# Fitting a nanobody to a Chloriridovirus SPX domain protein

The starting design is a 113-residue nanobody that lies against a helical face of an SPX domain-containing protein from Chloriridovirus.

Target: MNNSSYKKDSLFFTYSLNPNFIEENELESKLDMLYHKYEQLQLLYYSMYIESFSNLDLSDRSITYIHLYNNFKCVCRLLNQIKNLVNTNQKTPMLGVNEIKLLIGYSDIKNFLDKNDLYPIIESNYS

Starting binder: EVQLVESGGGVVQPGGSLRLSCVASRIIPRLELVAWYRQTPGNQRDWLATIALEDIKMYADSVKGRFTVSRDNAKNTVYLQMNSLRPEDTALYYCRDLKNGYWGQGTLVTVSS

The predicted pose of the binder on its target:
């Protein structure tokens, strides 16, 4: 019935807090500052995408702009999940490896996570 | 009520420089994402430059190298520095708050001998 040679375990990650390691208010404030920065980048590249349809200098860059917009939209969503973790001490939804790579691909986000001992924990989710 | 005010326009000779200012009213407590445009009679507004954070700026190819955007957050003001001005830069110049959608009323720049 079941052919396990074609099944593949998915590797997923979560962030969670050690109860002894929560820095209130200052942690949330720094996270809000990061969110604001990436929200501004999201808005910038959306505005450039819209402008590319009426500006000949930009017309061949539309795909790049929407791609960057989507990346920063995703970063904002992930930072919001980290914010919810900080506020509620509930682990994040499951994240794939590409989401982790995207999040830590920005040095200021990576430095923030490292400084506050926020590391992804492997959640084996084959089901 | 007026939300954005451009200033600094005037008459200048070719090769000259001008600095335009875009000052926000109290309704916009902090300018975040601002673009500059210009318009000549009978044409649509042309995008020139956008500034988000001090280090995040983009320019139209037609003004790159001659125009520079900057901001002074303490004054809630965005600037457009225009150098090496040419007669074809003659236009009405506008700033726009892209986050809230507000336009200024424009400031006239005339490049003529």
């Amino acid at each position: 019935m079941n052919n396990s040679s074609y099944k593949k375990d998915s590797l997923f990650f979560t962030y969670s807090l050690n109860p002894n390691f929560i820095e209130e208010n200052e942690l949330e404030s720094k996270l809000d500052m990061l969110y604001h920065k990436y929200e501004q980048l999201q808005l910038l590249y959306y505005s450039m995408y819209i402008e590319s349809f009426s500006n000949l200098d930009l017309s061949d860059r539309s795909i790049t702009y929407i791609h960057l917009y989507n990346n920063f939209k995703c970063v904002c969503r992930l930072l919001n999940q980290i914010k919810n973790l900080v506020n509620t001490n509930q682990k994040t939804p499951m994240l794939g490896v590409n989401e982790i790579k995207l999040l830590i691909g920005y040095s200021d986000i990576k430095n923030f996570l490292d400084k506050n001992d926020l590391y992804p924990i492997i959640e084996s989710n084959y089901s | 009520e007026v939300q954005l005010v451009e200033s600094g326009g005037g008459v200048v000779q070719p090769g000259g420089s001008l600095r335009l200012s875009c000052v926000a009213s109290r309704i916009i407590p902090r300018l975040e994402l601002v673009a500059w445009y210009r318009q000549t009679p009978g044409n649509q507004r042309d995008w020139l430059a956008t500034i988000a954070l001090e280090d995040i700026k983009m320019y139209a190819d037609s003004v790159k190298g001659r125009f520079t955007v900057s901001r002074d957050n303490a004054k809630n003001t965005v600037y457009l520095q225009m150098n090496s001005l040419r007669p074809e830069d003659t236009a009405l110049y506008y700033c726009r708050d892209l986050k809230n959608g507000y336009w200024g009323q424009g400031t006239l720049v005339t490049v003529s001998s």

Numbering runs sequentially along each chain, without an antibody scheme. All structures and binding effects here are computed, not measured in a laboratory.

The binder's CDR1 residue Leu33 rests on target Leu43 and Leu44. In CDR2, Thr50 meets target Leu44, Leu53 meets Gln40, Ile56 covers Leu41 and Leu44, and Met58 reaches Met48 and Tyr65.

In the framework, Trp47 lies against target Met48, Glu51 and Leu58, and Tyr37 hydrogen-bonds to Glu51. Binder Asp61 forms a salt bridge with target Arg61 but sits near the like-charged Asp57.

Each step modifies the incumbent, the best design so far, and is compared with it.

## Step 1: I56N

Q: What happens when binder Ile56 becomes asparagine?

A: A large predicted loss. Ile56 covers target Leu41 and Leu44, and a polar amide may serve them poorly in this setting. The variant has no reliable pose to confirm that.

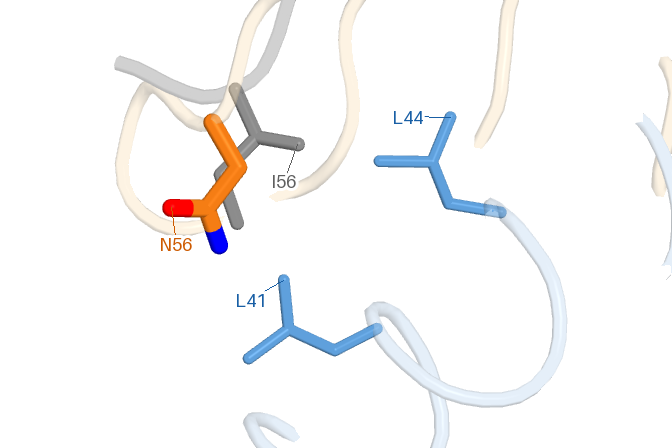
I56N near target Leu41 and Leu44, with the old side chain gray, the new one orange and target residues blue. The close-ups each come from a single predicted structure, whose polar contacts are dashed; only those that persist from model to model count as bonds in the text.

## Step 2: T50I/L53Y/I56L

Q: How does CDR2 take isoleucine, tyrosine and leucine together?

A: The result is a predicted loss. The original residues touch target Gln40, Leu41 and Leu44. The replacements offer plenty of nonpolar surface, so shape may be the problem, but their placement is uncertain.

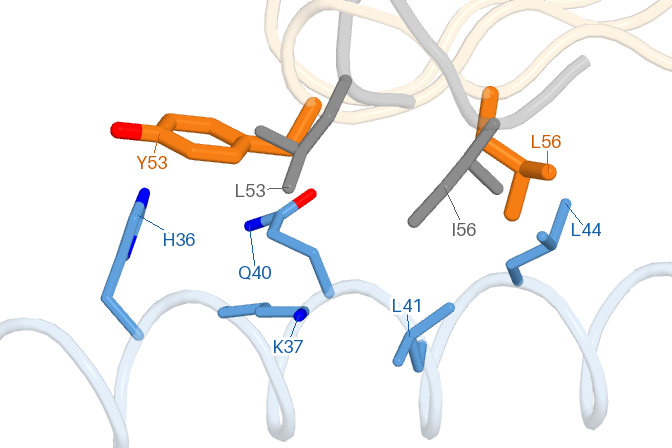
L53Y and I56L near target Gln40, Leu41 and Leu44.

## Step 3: L33F/T50N/I56R

Q: What about a ring in CDR1, with an amide and a charge in CDR2?

A: They bring a large predicted loss. All three original residues touch target Leu44, which plausibly dislikes so much added bulk and polarity. No dependable pose emerges.

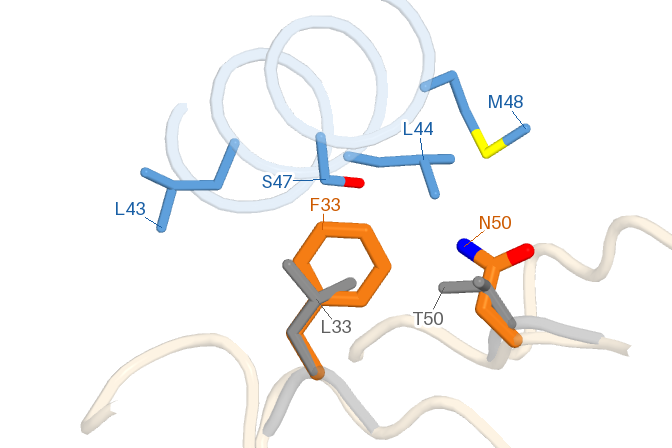
L33F and T50N laid onto the earlier pose, near target Leu43 and Leu44.

## Step 4: E32K/L33R/L53F

Q: How do two positive charges and a phenylalanine fare?

A: The predicted loss is large. Binder Glu32 only grazes target His36 and Gln40, whereas Leu33 covers two leucines. Arginine there is a likely suspect, though the unresolved pose cannot single it out.

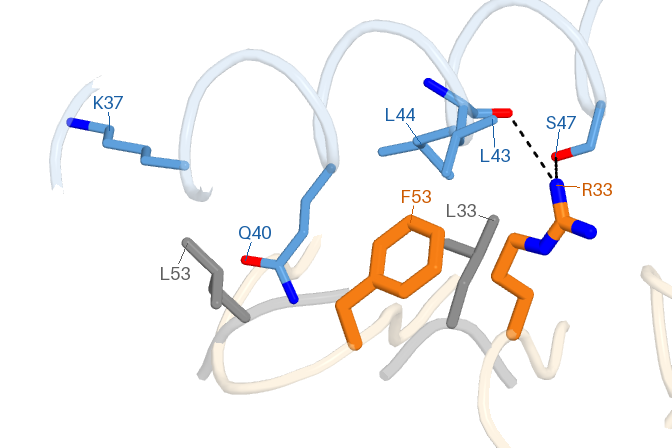
L33R and L53F near target Gln40, Leu43 and Leu44.

## Step 5: T50L/L53A/I56F

Q: What if positions 50 and 56 grow while 53 shrinks?

A: Again, a large predicted loss. Leucine and phenylalanine may crowd target Leu44, which Thr50 and Ile56 already touch, but the variant cannot be placed with confidence.

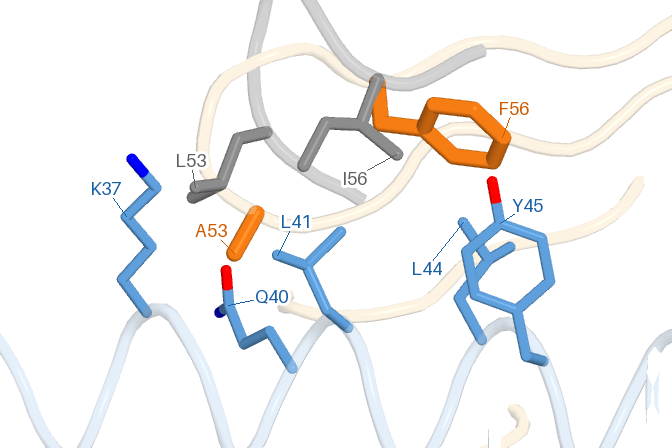
I56F and L53A laid onto the earlier pose, near target Gln40, Leu41 and Leu44.

## Step 6: Y59F

Q: Does the hydroxyl of binder Tyr59 matter?

A: Predicted binding is essentially unchanged. Neither ring makes lasting contact with the target, which fits that result. The incumbent keeps its tyrosine.

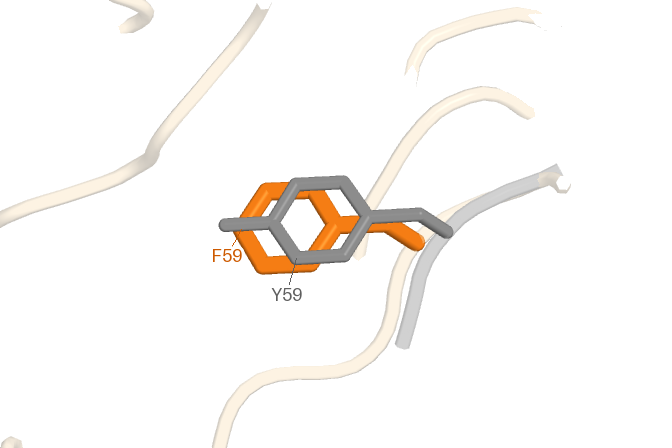
Y59F, with no target residue close enough to be drawn.

## Step 7: A52P

Q: What does proline do at CDR2 position 52?

A: It gives a predicted loss. Ala52 only brushes target Gln40, so its contacts explain little. Proline restricts the backbone and may distort the loop, though the new pose is uncertain.

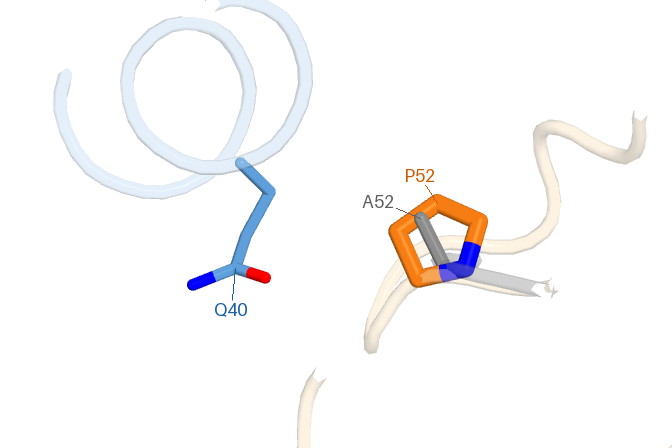
A52P near target Gln40.

## Step 8: A52L/I56L/G101K

Q: How about two leucines in CDR2 and a lysine in CDR3?

A: Together they produce a large predicted loss. Binder Ala52 skims target Gln40, Ile56 rests on Leu41 and Leu44, and Gly101 has no stable contact. Without a trustworthy new pose, the cause stays open.

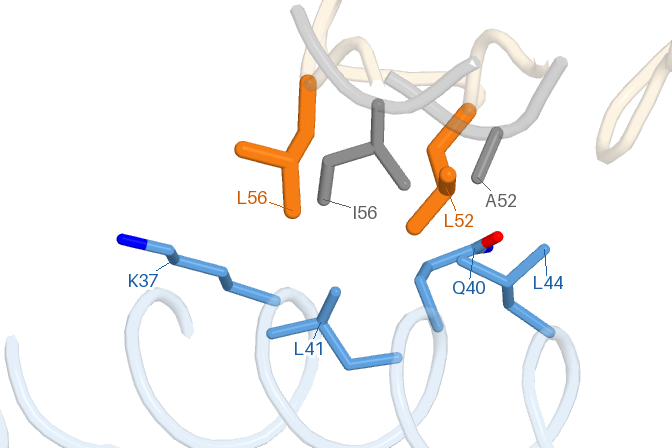
A52L and I56L near target Gln40, Leu41 and Leu44.

## Step 9: E32K/L53F/L98M

Q: What follows from one change in each CDR?

A: A large predicted loss follows. Binder Glu32 and Leu98 make only glancing contacts, the latter with target Ser47, while Leu53 presses on Gln40. A ring may fit poorly at 53, but the variant's placement is unresolved.

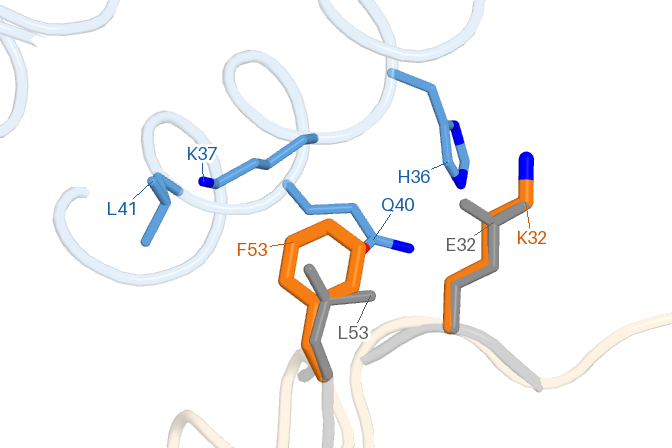
L53F and E32K laid onto the earlier pose, near target His36 and Gln40.

## Step 10: L33F

Q: What does phenylalanine at position 33 do alone?

A: This single change causes a large predicted loss. Leu33 nestles against target Leu43 and Leu44, and the variant finds no convincing pose. Both side chains are hydrophobic, so the ring's size or shape is probably responsible.

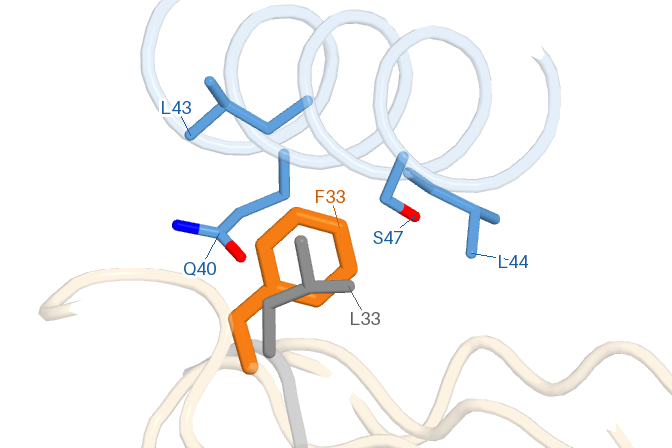
L33F near target Leu43 and Leu44.

## Step 11: R30H/E32N/T50R

Q: How does the binder respond to histidine and asparagine in CDR1, plus arginine in CDR2?

A: With a large predicted loss. Binder Arg30 and Glu32 merely graze target His36, while Thr50 sits on Leu44. A long, charged arginine seems ill suited there, although no reliable pose shows it.

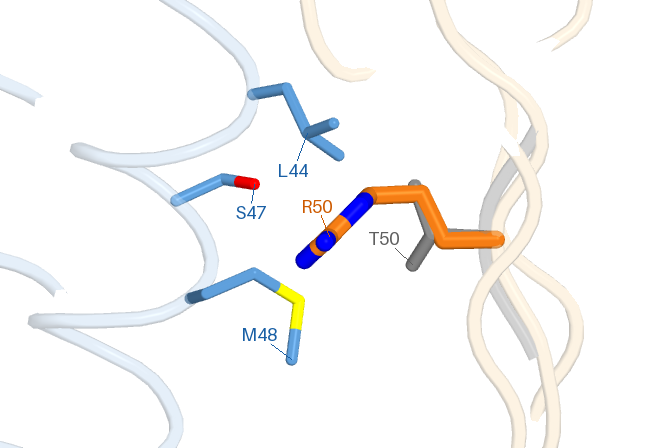
T50R laid onto the earlier pose, near target Leu44, Ser47 and Met48.

## Step 12: L53G

Q: What if position 53 has no side chain?

A: The outcome is a predicted gain, and this becomes the incumbent. Gly53 only brushes target Gln40, where leucine rested, and binder Ala52 now settles against that residue. Leu33 loses its contact with target Leu44. Less bulk or more flexibility may let the loop sit better.

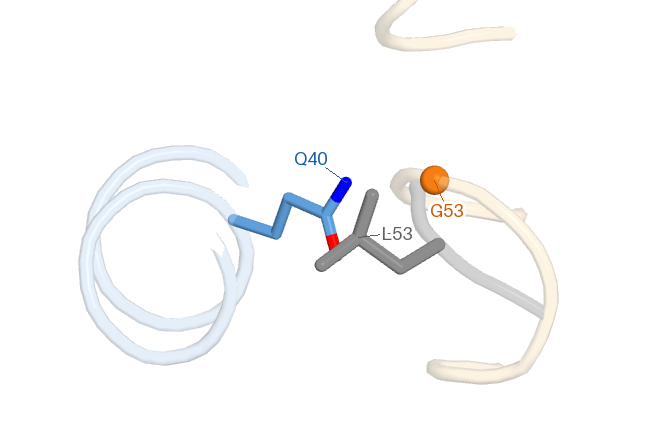
L53G near target Gln40, with the old binder laid onto the new pose.

## Step 13: I56N

Q: What does asparagine at 56 do with Gly53 in place?

A: Here it yields a predicted gain and is kept. Ile56 in the incumbent touches target Gln40 and Leu41. Asn56 retains Leu41 and hydrogen-bonds to Gln40, while binder Ala52 picks up Leu44.

The same change brings a large predicted loss in step 1. Glycine has apparently repositioned the loop so that the amide finds a partner.

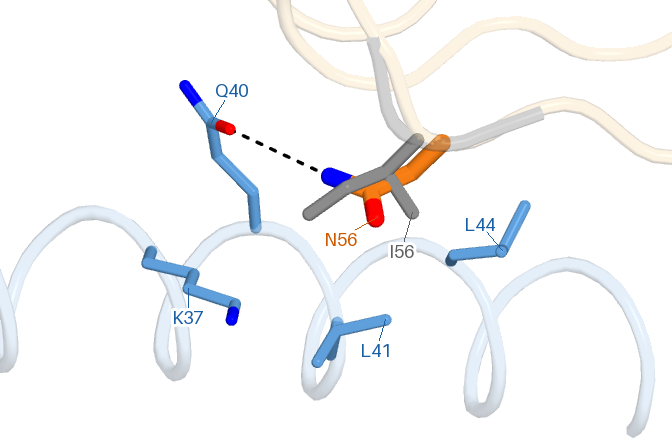
I56N near target Gln40, Leu41 and Leu44.

## Step 14: A52L/G53N/Y59F

Q: How do leucine, asparagine and phenylalanine combine in CDR2?

A: They deliver a predicted gain, and all three carry forward. Leu52 spans target Gln40, Leu41 and Leu44, adding Leu41 to alanine's reach. Asn53 has no lasting contact, and Phe59 skims target Arg61.

The pose also shifts. Binder Leu33 regains target Leu44, Thr50 moves from Leu44 to Met48, Trp47 trades Glu51 for Asn55, and Asn56 loses its hydrogen bond. Leu52's broader hydrophobic cover is a plausible contributor, but this step cannot separate the three changes.

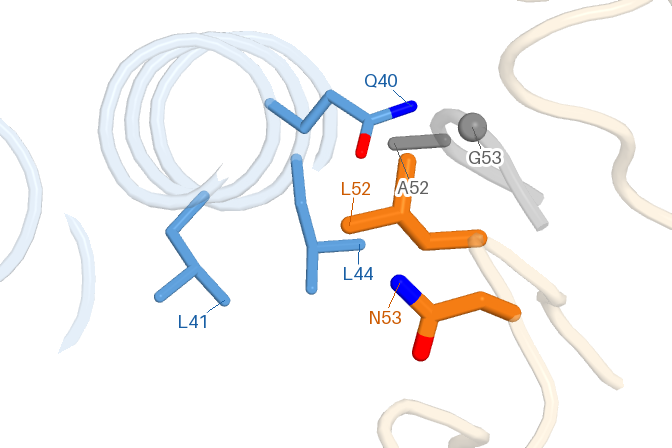
A52L and G53N near target Gln40, Leu41 and Leu44.

## Step 15: L52V

Q: What happens when binder Leu52 shortens to valine?

A: There is a large predicted loss. Val52 keeps target Gln40 but reaches neither Leu41 nor Leu44, and binder Asn56 also loses its contact with Leu44. Leucine's extra length appears to matter.

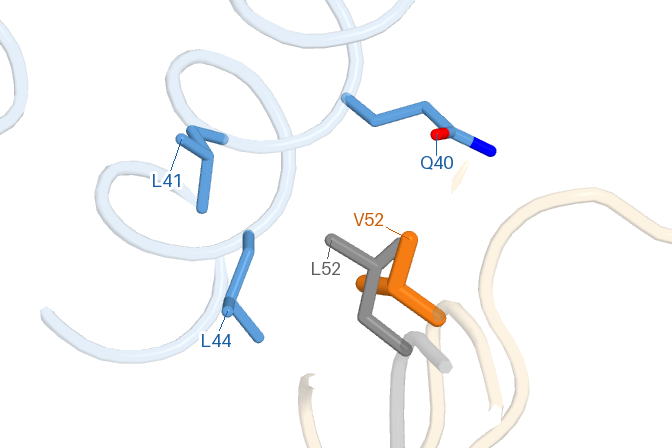
L52V near target Gln40, Leu41 and Leu44.

## Step 16: L52Y

Q: And tyrosine at the same position?

A: It too brings a large predicted loss. The ring may be too bulky for leucine's spot among target Gln40, Leu41 and Leu44, though its placement is uncertain.

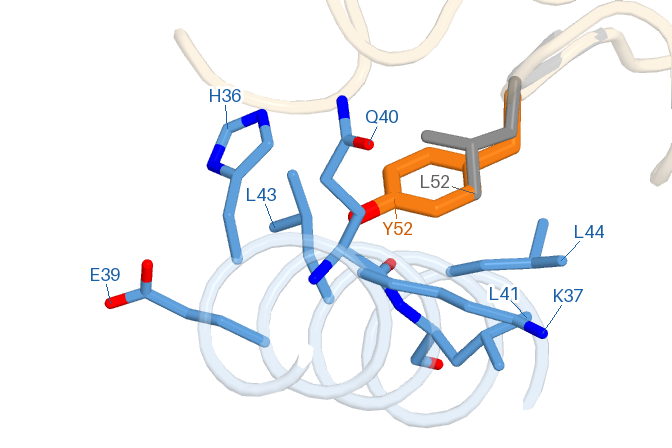
L52Y laid onto the earlier pose, near target Gln40, Leu41 and Leu44.

## Step 17: N53V/N56R/L98I

Q: What comes of replacing both asparagines along with CDR3's Leu98?

A: A large predicted loss results. In the incumbent, Asn53 has no steady partner, Asn56 lies on target Leu44 and Leu98 on Ser47. Added charge or altered branching could disturb these contacts, but no dependable pose says which.

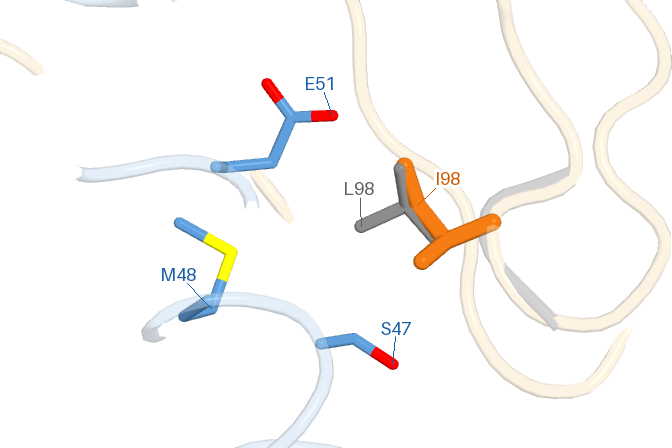
L98I laid onto the earlier pose, near target Ser47, Met48 and Glu51.

## Step 18: L33A/L52M/L98D

Q: What if three binder leucines become alanine, methionine and aspartate?

A: The trio gives a large predicted loss. These leucines cover target Gln40, Leu41, Leu43, Leu44 and Ser47. Alanine and aspartate probably sacrifice nonpolar cover, though the uncertain pose leaves each change's share unknown.

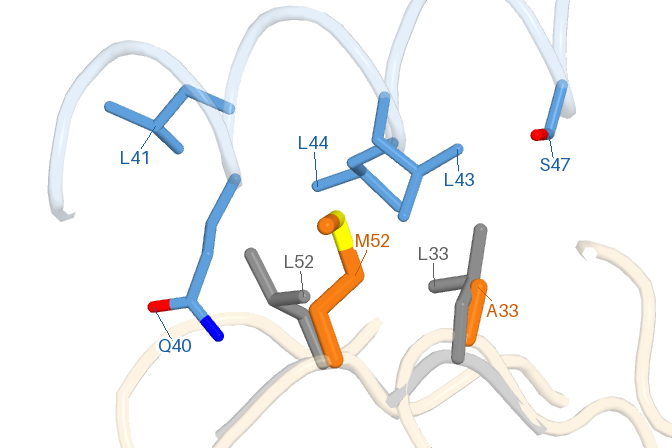
L52M and L33A laid onto the earlier pose, near target Leu41, Leu43 and Leu44.

## The final design: A52L/L53N/I56N/Y59F

The best design comes from step 14. It shows a large predicted gain over the start, and its interface is modelled with moderate confidence.

Final binder: EVQLVESGGGVVQPGGSLRLSCVASRIIPRLELVAWYRQTPGNQRDWLATILNEDNKMFADSVKGRFTVSRDNAKNTVYLQMNSLRPEDTALYYCRDLKNGYWGQGTLVTVSS

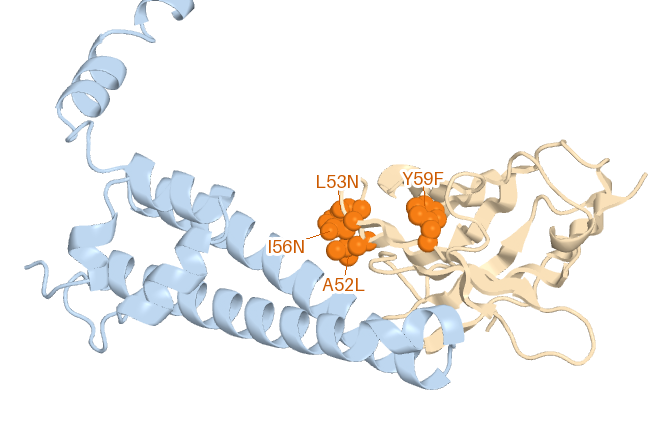
The whole final complex, with the target pale blue, the binder pale orange and side chains that differ from the start as orange spheres.

## What this target wants

The predictions favor close-fitting aliphatic cover for target Leu41, Leu43 and Leu44, supplied by leucines at binder positions 33 and 52. Alongside, binder Thr50 and Trp47 meet target Met48, and Met58 spans Leu44, Tyr45, Met48 and Tyr65. In CDR3, Leu98 rests on target Ser47 and Lys99 on Leu43.

Target Glu51 takes polar partners: a hydrogen bond from binder Tyr37 and a salt bridge from Arg96. Neither is changed in any step, so their importance is untested.

At binder position 53, the predictions favor glycine over leucine, and asparagine is accommodated in the final combination. Asparagine at 56 is favored only once Leu53 is gone.

The changes to avoid, by prediction, are phenylalanine at 33 and proline, valine or tyrosine at 52. Arginine at 33, 50 or 56 is also suspect, though it appears only alongside other changes.